Student: How does a binder grip a site where nonpolar side chains and bare glycines lie among charged residues? The target is a DUF6795 domain-containing protein from Oceanobacter.

Its sequence is MLKINLKSAVLTLLVIASSIPIASYSKDQTMGFFLEKKCLFSGFSGVLVDKGSPLANVELHRKVEYRDKLYEDKVITDKDGRFTFESLWVRPIIDDIDQFAAHQYIKTHTIDSEILIWRGGKLDPKEHAEFGYKIKNSICDISNTLKTMNSNPASNGIVISICEITEKGI

The starting minibinder is MLRSPRAQRFFARFRRFLAENNIGNDEEAAREFKRELLAEVEASKGDPDDEDLQRLYIFVQRFFGFPDR

Predicted structure:
Amino acid sequence: MLKINLKSAVLTLLVIASSIPIASYSKDQTMGFFLEKKCLFSGFSGVLVDKGSPLANVELHRKVEYRDKLYEDKVITDKDGRFTFESLWVRPIIDDIDQFAAHQYIKTHTIDSEILIWRGGKLDPKEHAEFGYKIKNSICDISNTLKTMNSNPASNGIVISICEITEKGI
Amino acid sequence: MLRSPRAQRFFARFRRFLAENNIGNDEEAAREFKRELLAEVEASKGDPDDEDLQRLYIFVQRFFGFPDR
């Protein structure tokens, strides 16, 4: 369990520490100092329900895989079933690959059952690129089947979710 | 972002496959889709556009396998 988390934490810390502007500028000036942070999973908010009834105090477990590293966090729904995931950012040490891909997964973390909330692939590092807009609110009903959500093919992403977007923003 | 028209067309097929095949839960259909994509990758070897197809192949494989970790 801890080996993967420790390696991921070390690489993340090295990215932060290596952002000191001491590297000499070469032909490949995109390295080191000025690497833009990348959004692995855009933040969004919603309500977790079961046939319309809010599910309070339920743990949602988010996992994201990027360049063979695993990033994880958890949120717990409040008394009204509400949750918020913040955008997940990384600042890579090496940006030698112009082909961004982040694999996204959210499920409930229960003893007796696991329900897949979100399964996605993000091919654009910009925040909110999954749909081209911010999800300000959604309703995620565990009684729903997973559906391929209406994402913009130009953003080169796929999202499969039980969630229905109810409020968009920027 | 996929730049190759060949990779973009195959990505559109992947989106349709997911919409039509119970989100890839039909294991036989998923294996056939992956087999077709691999054949396209192999047919494009030596082509300057094959990087995007190789990238798409890896993406699709991880997409089907990721929740199992």
């Amino acid at each position: 369990m801890l080996k993967i988390n420790l390696k991921s934490a070390v690489l993340t810390l090295l990215v932060i520490a290596s952002s000191i502007p001491i590297a000499s500028y070469s032909k490949d000036q995109t390295m080191g100092f000025f690497l833009e942070k990348k959004c692995l999973f855009s933040g969004f908010s919603g309500v977790l329900v079961d046939k319309g009834s809010p599910l309070a105090n339920v743990e949602l477990h988010r996992k994201v895989e990027y360049r063979d590293k695993l990033y994880e966090d958890k949120v717990i729904t409040d008394k009204d079933g509400r949750f918020t995931f913040e955008s997940l950012w990384v600042r890579p040490i090496i940006d030698d690959i112009d082909q961004f891909a982040a694999h996204q997964y959210i499920k409930t973390h229960t003893i007796d059952s696991e329900i897949l909330i979100w399964r996605g692939g993000k091919l654009d590092p910009k925040e909110h690129a999954e749909f081209g807009y911010k999800i300000k609110n959604s309703i995620c009903d565990i009684s729903n089947t997973l559906k391929t959500m209406n994402s913009n093919p130009a953003s080169n992403g796929i999202v499969i979710s039980i969630c229905e977007i109810t409020e968009k923003g920027i | 972002m996929l730049r190759s028209p060949r990779a973009q067309r195959f990505f559109a097929r992947f989106r349709r496959f997911l919409a039509e095949n119970n989100i890839g839960n039909d294991e036989e259909a998923a294996r056939e889709f992956k087999r077709e994509l691999l054949a396209e990758v192999e047919a494009s070897k030596g082509d300057p556009d094959d990087e995007d197809l190789q990238r798409l192949y890896i993406f699709v494989q991880r997409f089907f396998g990721f929740p199992d970790r």

Tutor: It has to cover the nonpolar surface while giving nearby polar groups partners. This one uses its first and third helices and several loops. Every structure and outcome here is computed, with no experimental check.

Student: What do Arg62Phe and Phe66Leu do to the starting binder?

Tutor: Computed binding goes down sharply. Arg62, in helix 3, forms salt bridges with target Glu65 and Asp68, while loop residue Phe66 lies against target His103 and Tyr105. The variant has no reliable pose. Lost charge pairing may matter, but the substitutions are not separated.

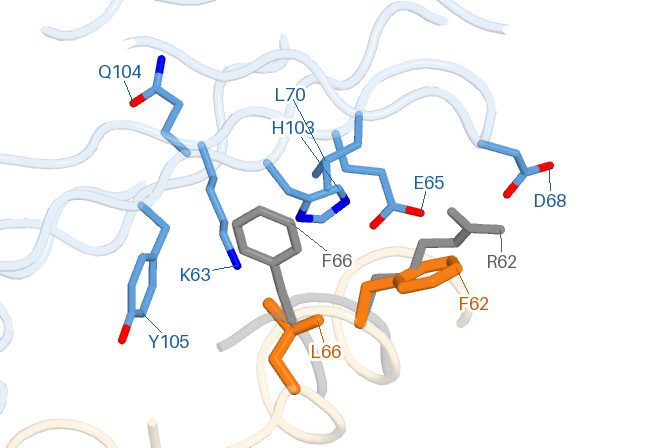
Arg62Phe and Phe66Leu laid onto the earlier pose, with old side chains gray, new ones orange, and target residues including Glu65, Asp68 and Tyr105 blue. Here and below, any dashes link polar atoms that lie close in one sampled model; the text counts only contacts that most of the models share.

Student: And Ile23Glu with Phe59Gly?

Tutor: They are predicted to weaken binding greatly. Loop residue Ile23 touches target Leu146, Lys147 and Ile160, and Phe59 in helix 3 covers target His103, Gly121 and Leu123. Adding charge at one patch and stripping the ring from the other could explain why no convincing complex emerges.

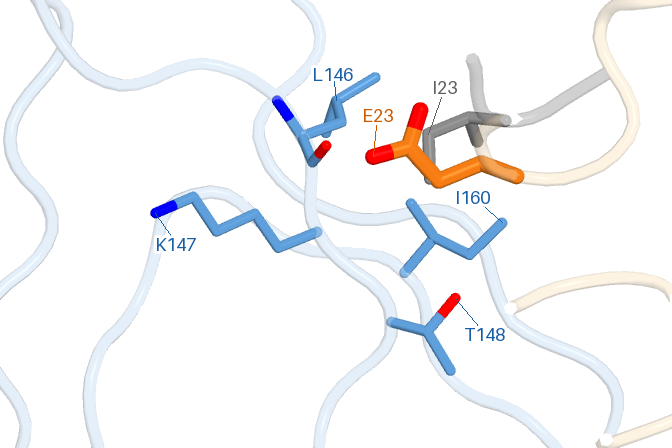
Ile23Glu beside target Leu146, Lys147 and Ile160.

Student: What about Ile23His with Arg55His?

Tutor: This pair is predicted to improve binding and becomes the current lead. His23 keeps isoleucine's packing and adds hydrogen bonds to the target's Thr148 and Leu146 backbone. In helix 3, His55 rests on target Asp98 and Gln99, giving up arginine's bond to the target Phe100 backbone. The added bonds may help, though either substitution could be responsible.

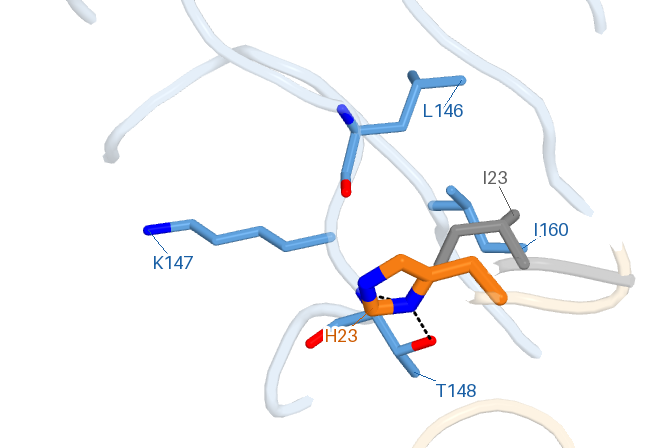
Ile23His with target Leu146, Thr148 and Ile160.

Student: How does Phe14Gln fare on that lead?

Tutor: It is expected to reduce affinity greatly. Both side chains reach target Ile158 from helix 1, but the binder's His23 and Phe66 lose some packing. Perhaps the ring supports the binder's overall fit.

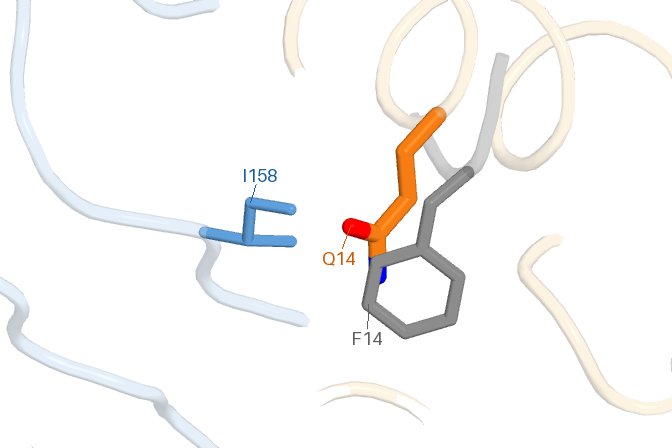
Phe14Gln next to target Ile158.

Student: Leu2Phe and Phe59His?

Tutor: They are predicted to be very harmful. Position 2, in the opening loop, still touches target Gln99 and Leu123, and His59 hydrogen-bonds to target His103, but binder Met1 loses its backbone bond to Leu123. A new hydrogen bond does not guarantee a gain.

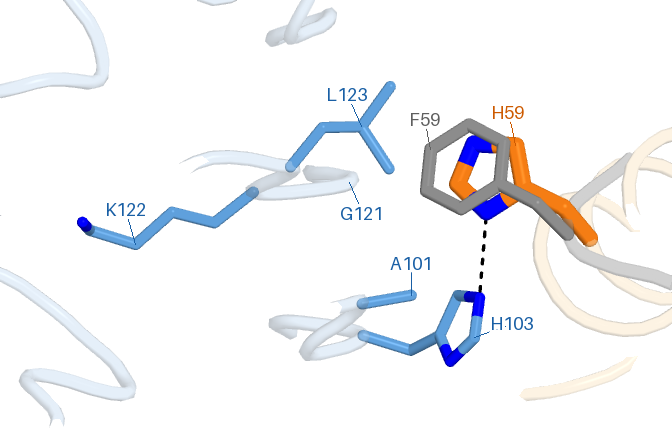
Phe59His among target His103, Gly121 and Leu123.

Student: What happens with Arg15Val?

Tutor: Computed binding goes up, and Val15 joins the current lead. Arginine in helix 1 hydrogen-bonds to target Ser151 and the Gly157 backbone, whereas valine nestles against target Asn150 and Ile158. Binder Leu2 also gains contact with target Asn156. A compact nonpolar group may suit this spot because it is cheaper to remove from water.

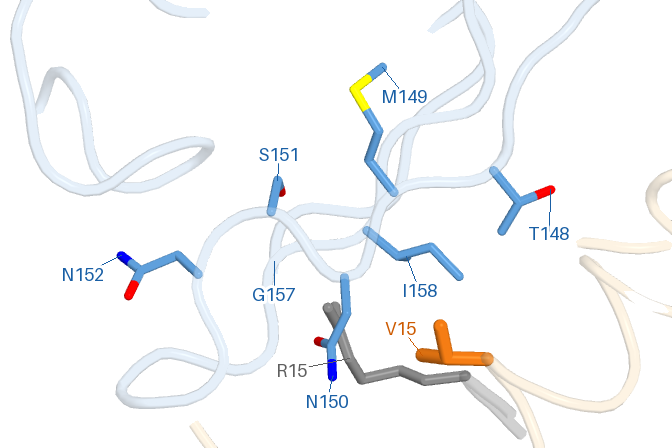
Arg15Val near target Asn150, Ser151 and Ile158.

Student: And Ala19Arg, Asn22Asp and Phe64Leu together?

Tutor: They are expected to enhance affinity, and all three are carried forward. Arg19 in helix 1 keeps alanine's contact with target Thr148 and adds a hydrogen bond to its backbone. Before and after, loop position 22 has no lasting target contact, and position 64 in helix 3 only grazes target Arg119. The new bond is a plausible cause, but is not isolated.

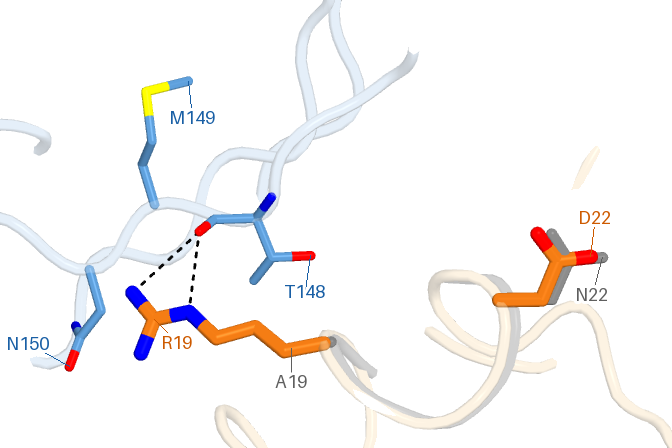
Ala19Arg and Asn22Asp with target Thr148, Met149 and Asn150.

Student: What does Phe66His do?

Tutor: It is predicted to be harmless, with no real gain, so the current lead stays. Phe66 contacts target Glu65 and Tyr105 and makes a backbone bond to the latter, while histidine merely brushes them. That packing seems dispensable.

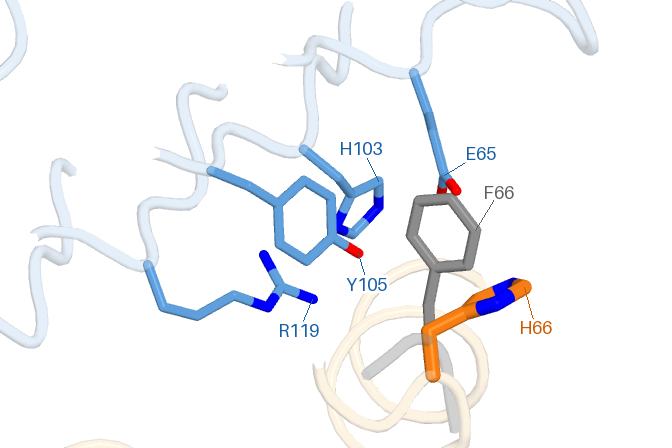
Phe66His beside target Glu65, Tyr105 and Arg119.

Student: Leu2Ser?

Tutor: That is predicted to impair binding. Leucine lies against target Leu123 and Asn156, with a backbone bond to Asn156. Serine holds neither, and binder Met1 loses its backbone bonds too, suggesting that leucine pins down this end of the chain.

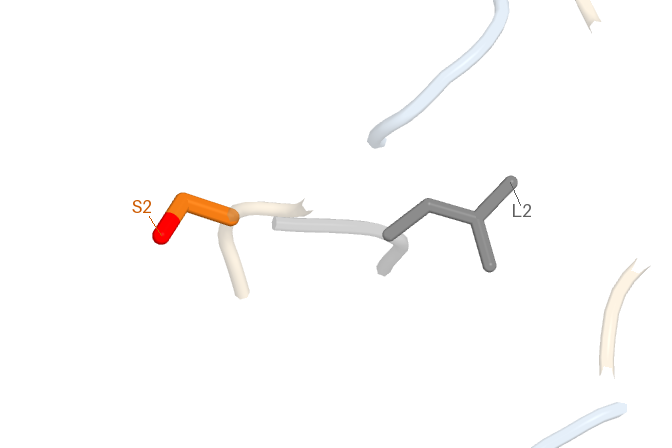
Leu2Ser, with the old binder laid onto the new pose.

Student: How about Gln8Trp with His55Ser?

Tutor: Computed binding drops steeply. Position 8 in helix 1 trades a hydrogen bond to target Asn156 for contact with target Pro153, and Ser55 no longer reaches target Asp98. The binder's first two residues also lose contacts, possibly displaced by the bulky tryptophan.

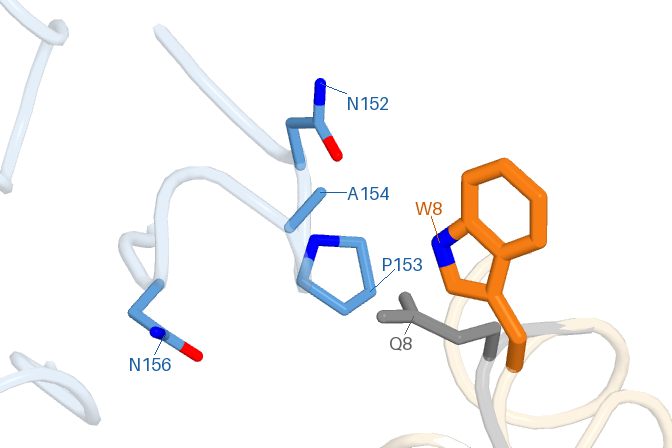
Gln8Trp near target Pro153 and Asn156.

Student: And Asn25Tyr?

Tutor: It is predicted to weaken binding greatly. Neither residue at this loop position steadily touches the target, so local contacts do not explain it. Farther away, binder Leu2 and Gln8 lose their bonds to target Asn156.

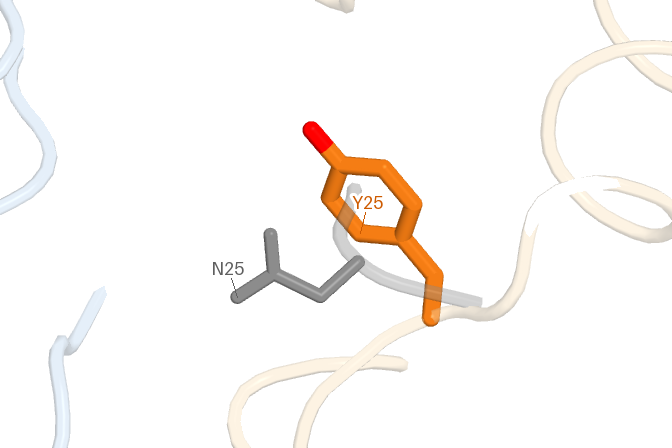
Asn25Tyr, with the old binder overlaid on the new pose.

Student: What if Met1Gly, Asn25Tyr and Phe66His are combined?

Tutor: That design is expected to reduce affinity sharply. Gly1 keeps the backbone bond to target Leu123 but loses target Gln99 and Ser155, and His66 makes no lasting contact. Asn25Tyr alone has a large effect, so glycine need not be to blame.

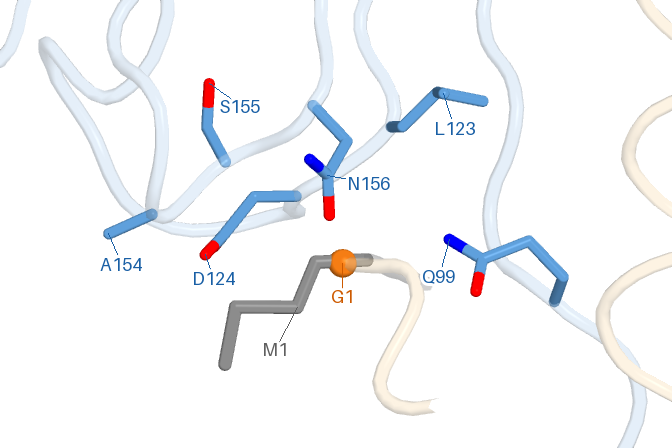
Met1Gly with target Gln99, Leu123 and Ser155.

Student: Phe59Thr, Phe63Gln and Phe66Lys?

Tutor: These are predicted to impair binding severely, leaving no dependable pose. In the current lead, Phe59 and its helix 3 neighbour Phe63 together cover target His103, Gly120, Gly121 and Ile158. Glycines leave backbone exposed, which broad rings probably cover better than these polar replacements.

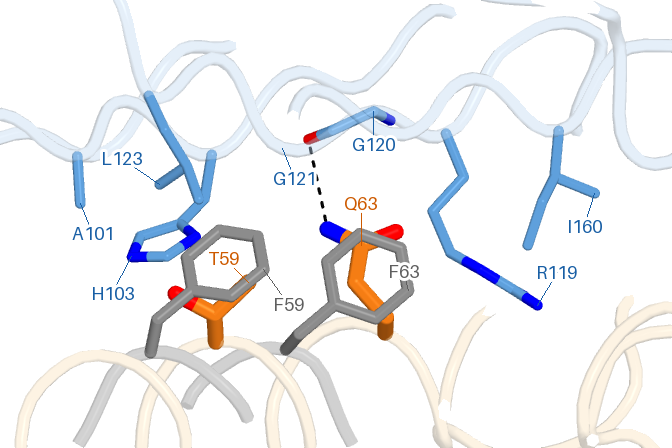
Phe59Thr and Phe63Gln by target His103, Gly120 and Gly121.

Student: What about His55Asn, Phe63Asp and Pro67Trp?

Tutor: Computed binding goes down. Asp63 gains a salt bridge with target Arg119 but gives up all the ring's packing, and Asn55 loses target Asp98. In the tail, Trp67 leans on target Lys63, Tyr105 and Lys107, where proline hardly makes contact, while binder Asp68 loses its salt bridge to Lys107. The gains apparently fail to cover the losses.

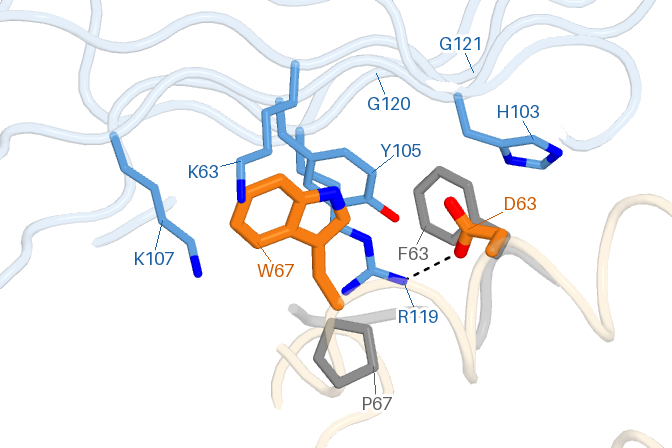
Phe63Asp and Pro67Trp with target Tyr105, Lys107 and Arg119.

Student: And Met1Phe, Leu2Phe and Phe63Val?

Tutor: They are predicted to be very harmful. Val63 keeps only the backbone bond to target Arg119, Phe1 loses the bond to target Leu123, and Phe2 shifts from target Asn156 to Gln99. Nonpolar character without the matching shape seems insufficient, though no single substitution can be blamed.

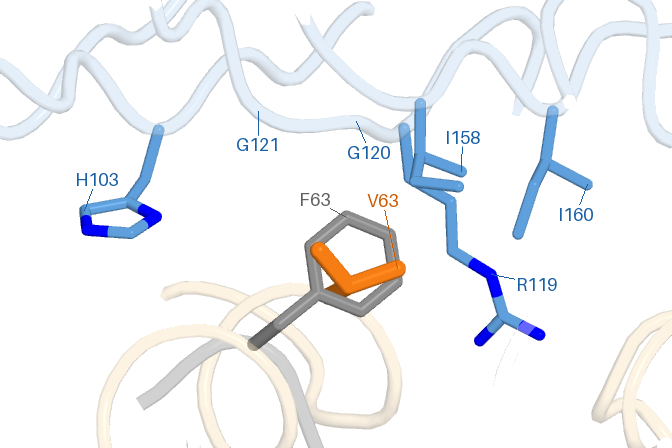
Phe63Val beside target Arg119, Gly120 and Ile160.

Student: What does Phe59Leu do by itself?

Tutor: It is predicted to weaken binding greatly. Phenylalanine spans target His103, Gly121, Leu123 and Ile158, while the leucine variant cannot be placed with confidence. Since leucine is also hydrophobic, the ring's size and flatness probably matter.

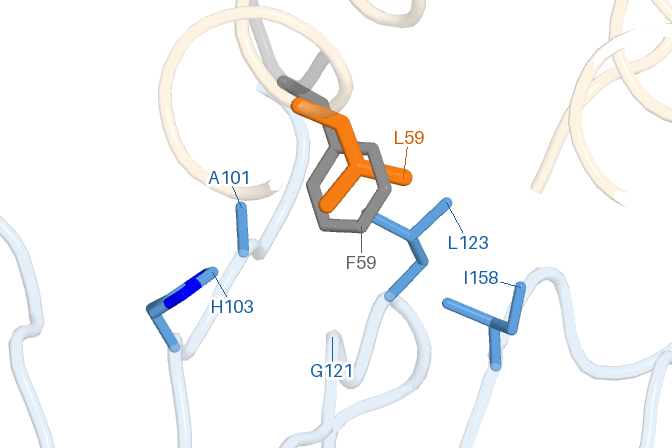
Phe59Leu among target His103, Gly121, Leu123 and Ile158.

Student: His23Arg?

Tutor: It is expected to reduce affinity. Arginine retains target Leu146 and Ile160, but loses the contact with target Lys147 and the hydrogen bond to Thr148. Histidine's compact ring may combine packing and bonding better.

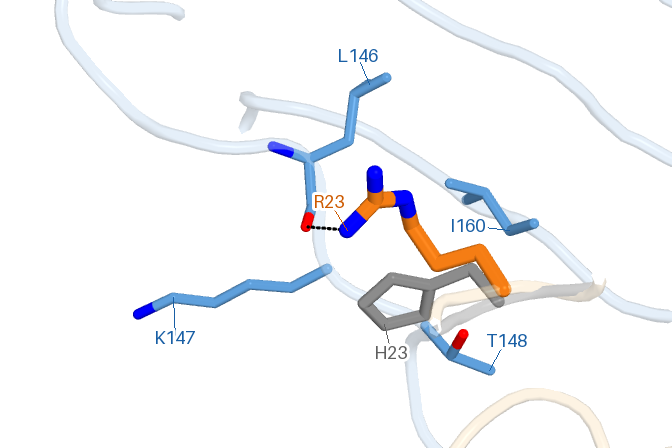
His23Arg near target Leu146, Lys147 and Thr148, with the old binder laid onto the new pose.

Student: And Leu2Ser, His23Arg and Pro67Phe?

Tutor: Computed binding falls a long way. Ser2 again lets go of the target, and Arg23 now also lacks the bond to target Leu146. Phe67 reaches target Ile160, but that apparently cannot offset two substitutions that are each unfavorable alone.

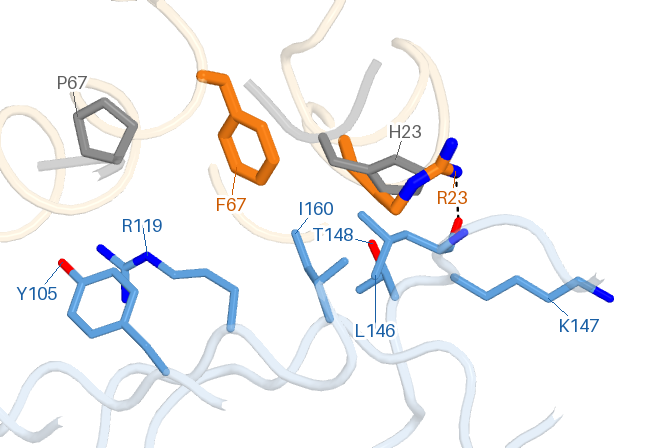
His23Arg and Pro67Phe with target Tyr105, Leu146 and Ile160.

Student: Which design is best overall?

Tutor: The one carrying Arg15Val, Ala19Arg, Asn22Asp, Ile23His, Arg55His and Phe64Leu. Together they are predicted to strengthen binding greatly over the start, with a confidently modelled interface.

Its sequence is MLRSPRAQRFFARFVRFLRENDHGNDEEAAREFKRELLAEVEASKGDPDDEDLQHLYIFVQRFLGFPDR

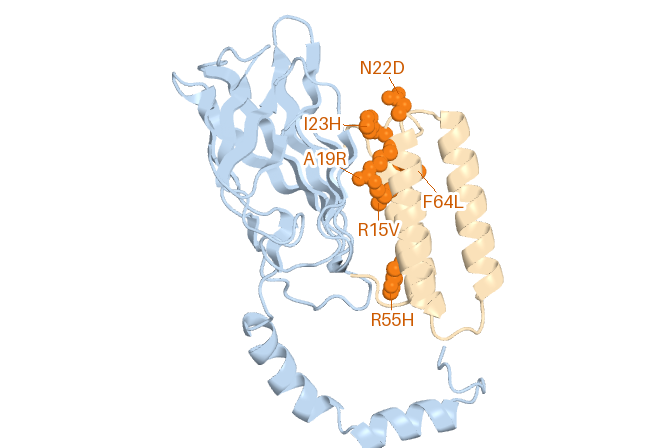
The final complex, with the target pale blue, the binder pale orange and the substituted side chains as orange spheres.

Student: So what does this target want from a binder?

Tutor: The predictions favor phenylalanine at binder position 59 and, less directly, 63, over the target's glycine patch, with binder Arg62 pairing with nearby acidic residues. Along helix 1 they favor Phe14 and a compact nonpolar Val15, and in the opening loop, Leu2. The best design also has hydrogen-bonding side chains at Gln8, Arg19 and His23, while position 66 tolerates histidine. The predictions argue against smaller or polar replacements for the central rings, serine at 2, arginine at 23 and tyrosine at 25, even though that last position has no steady hold on the target.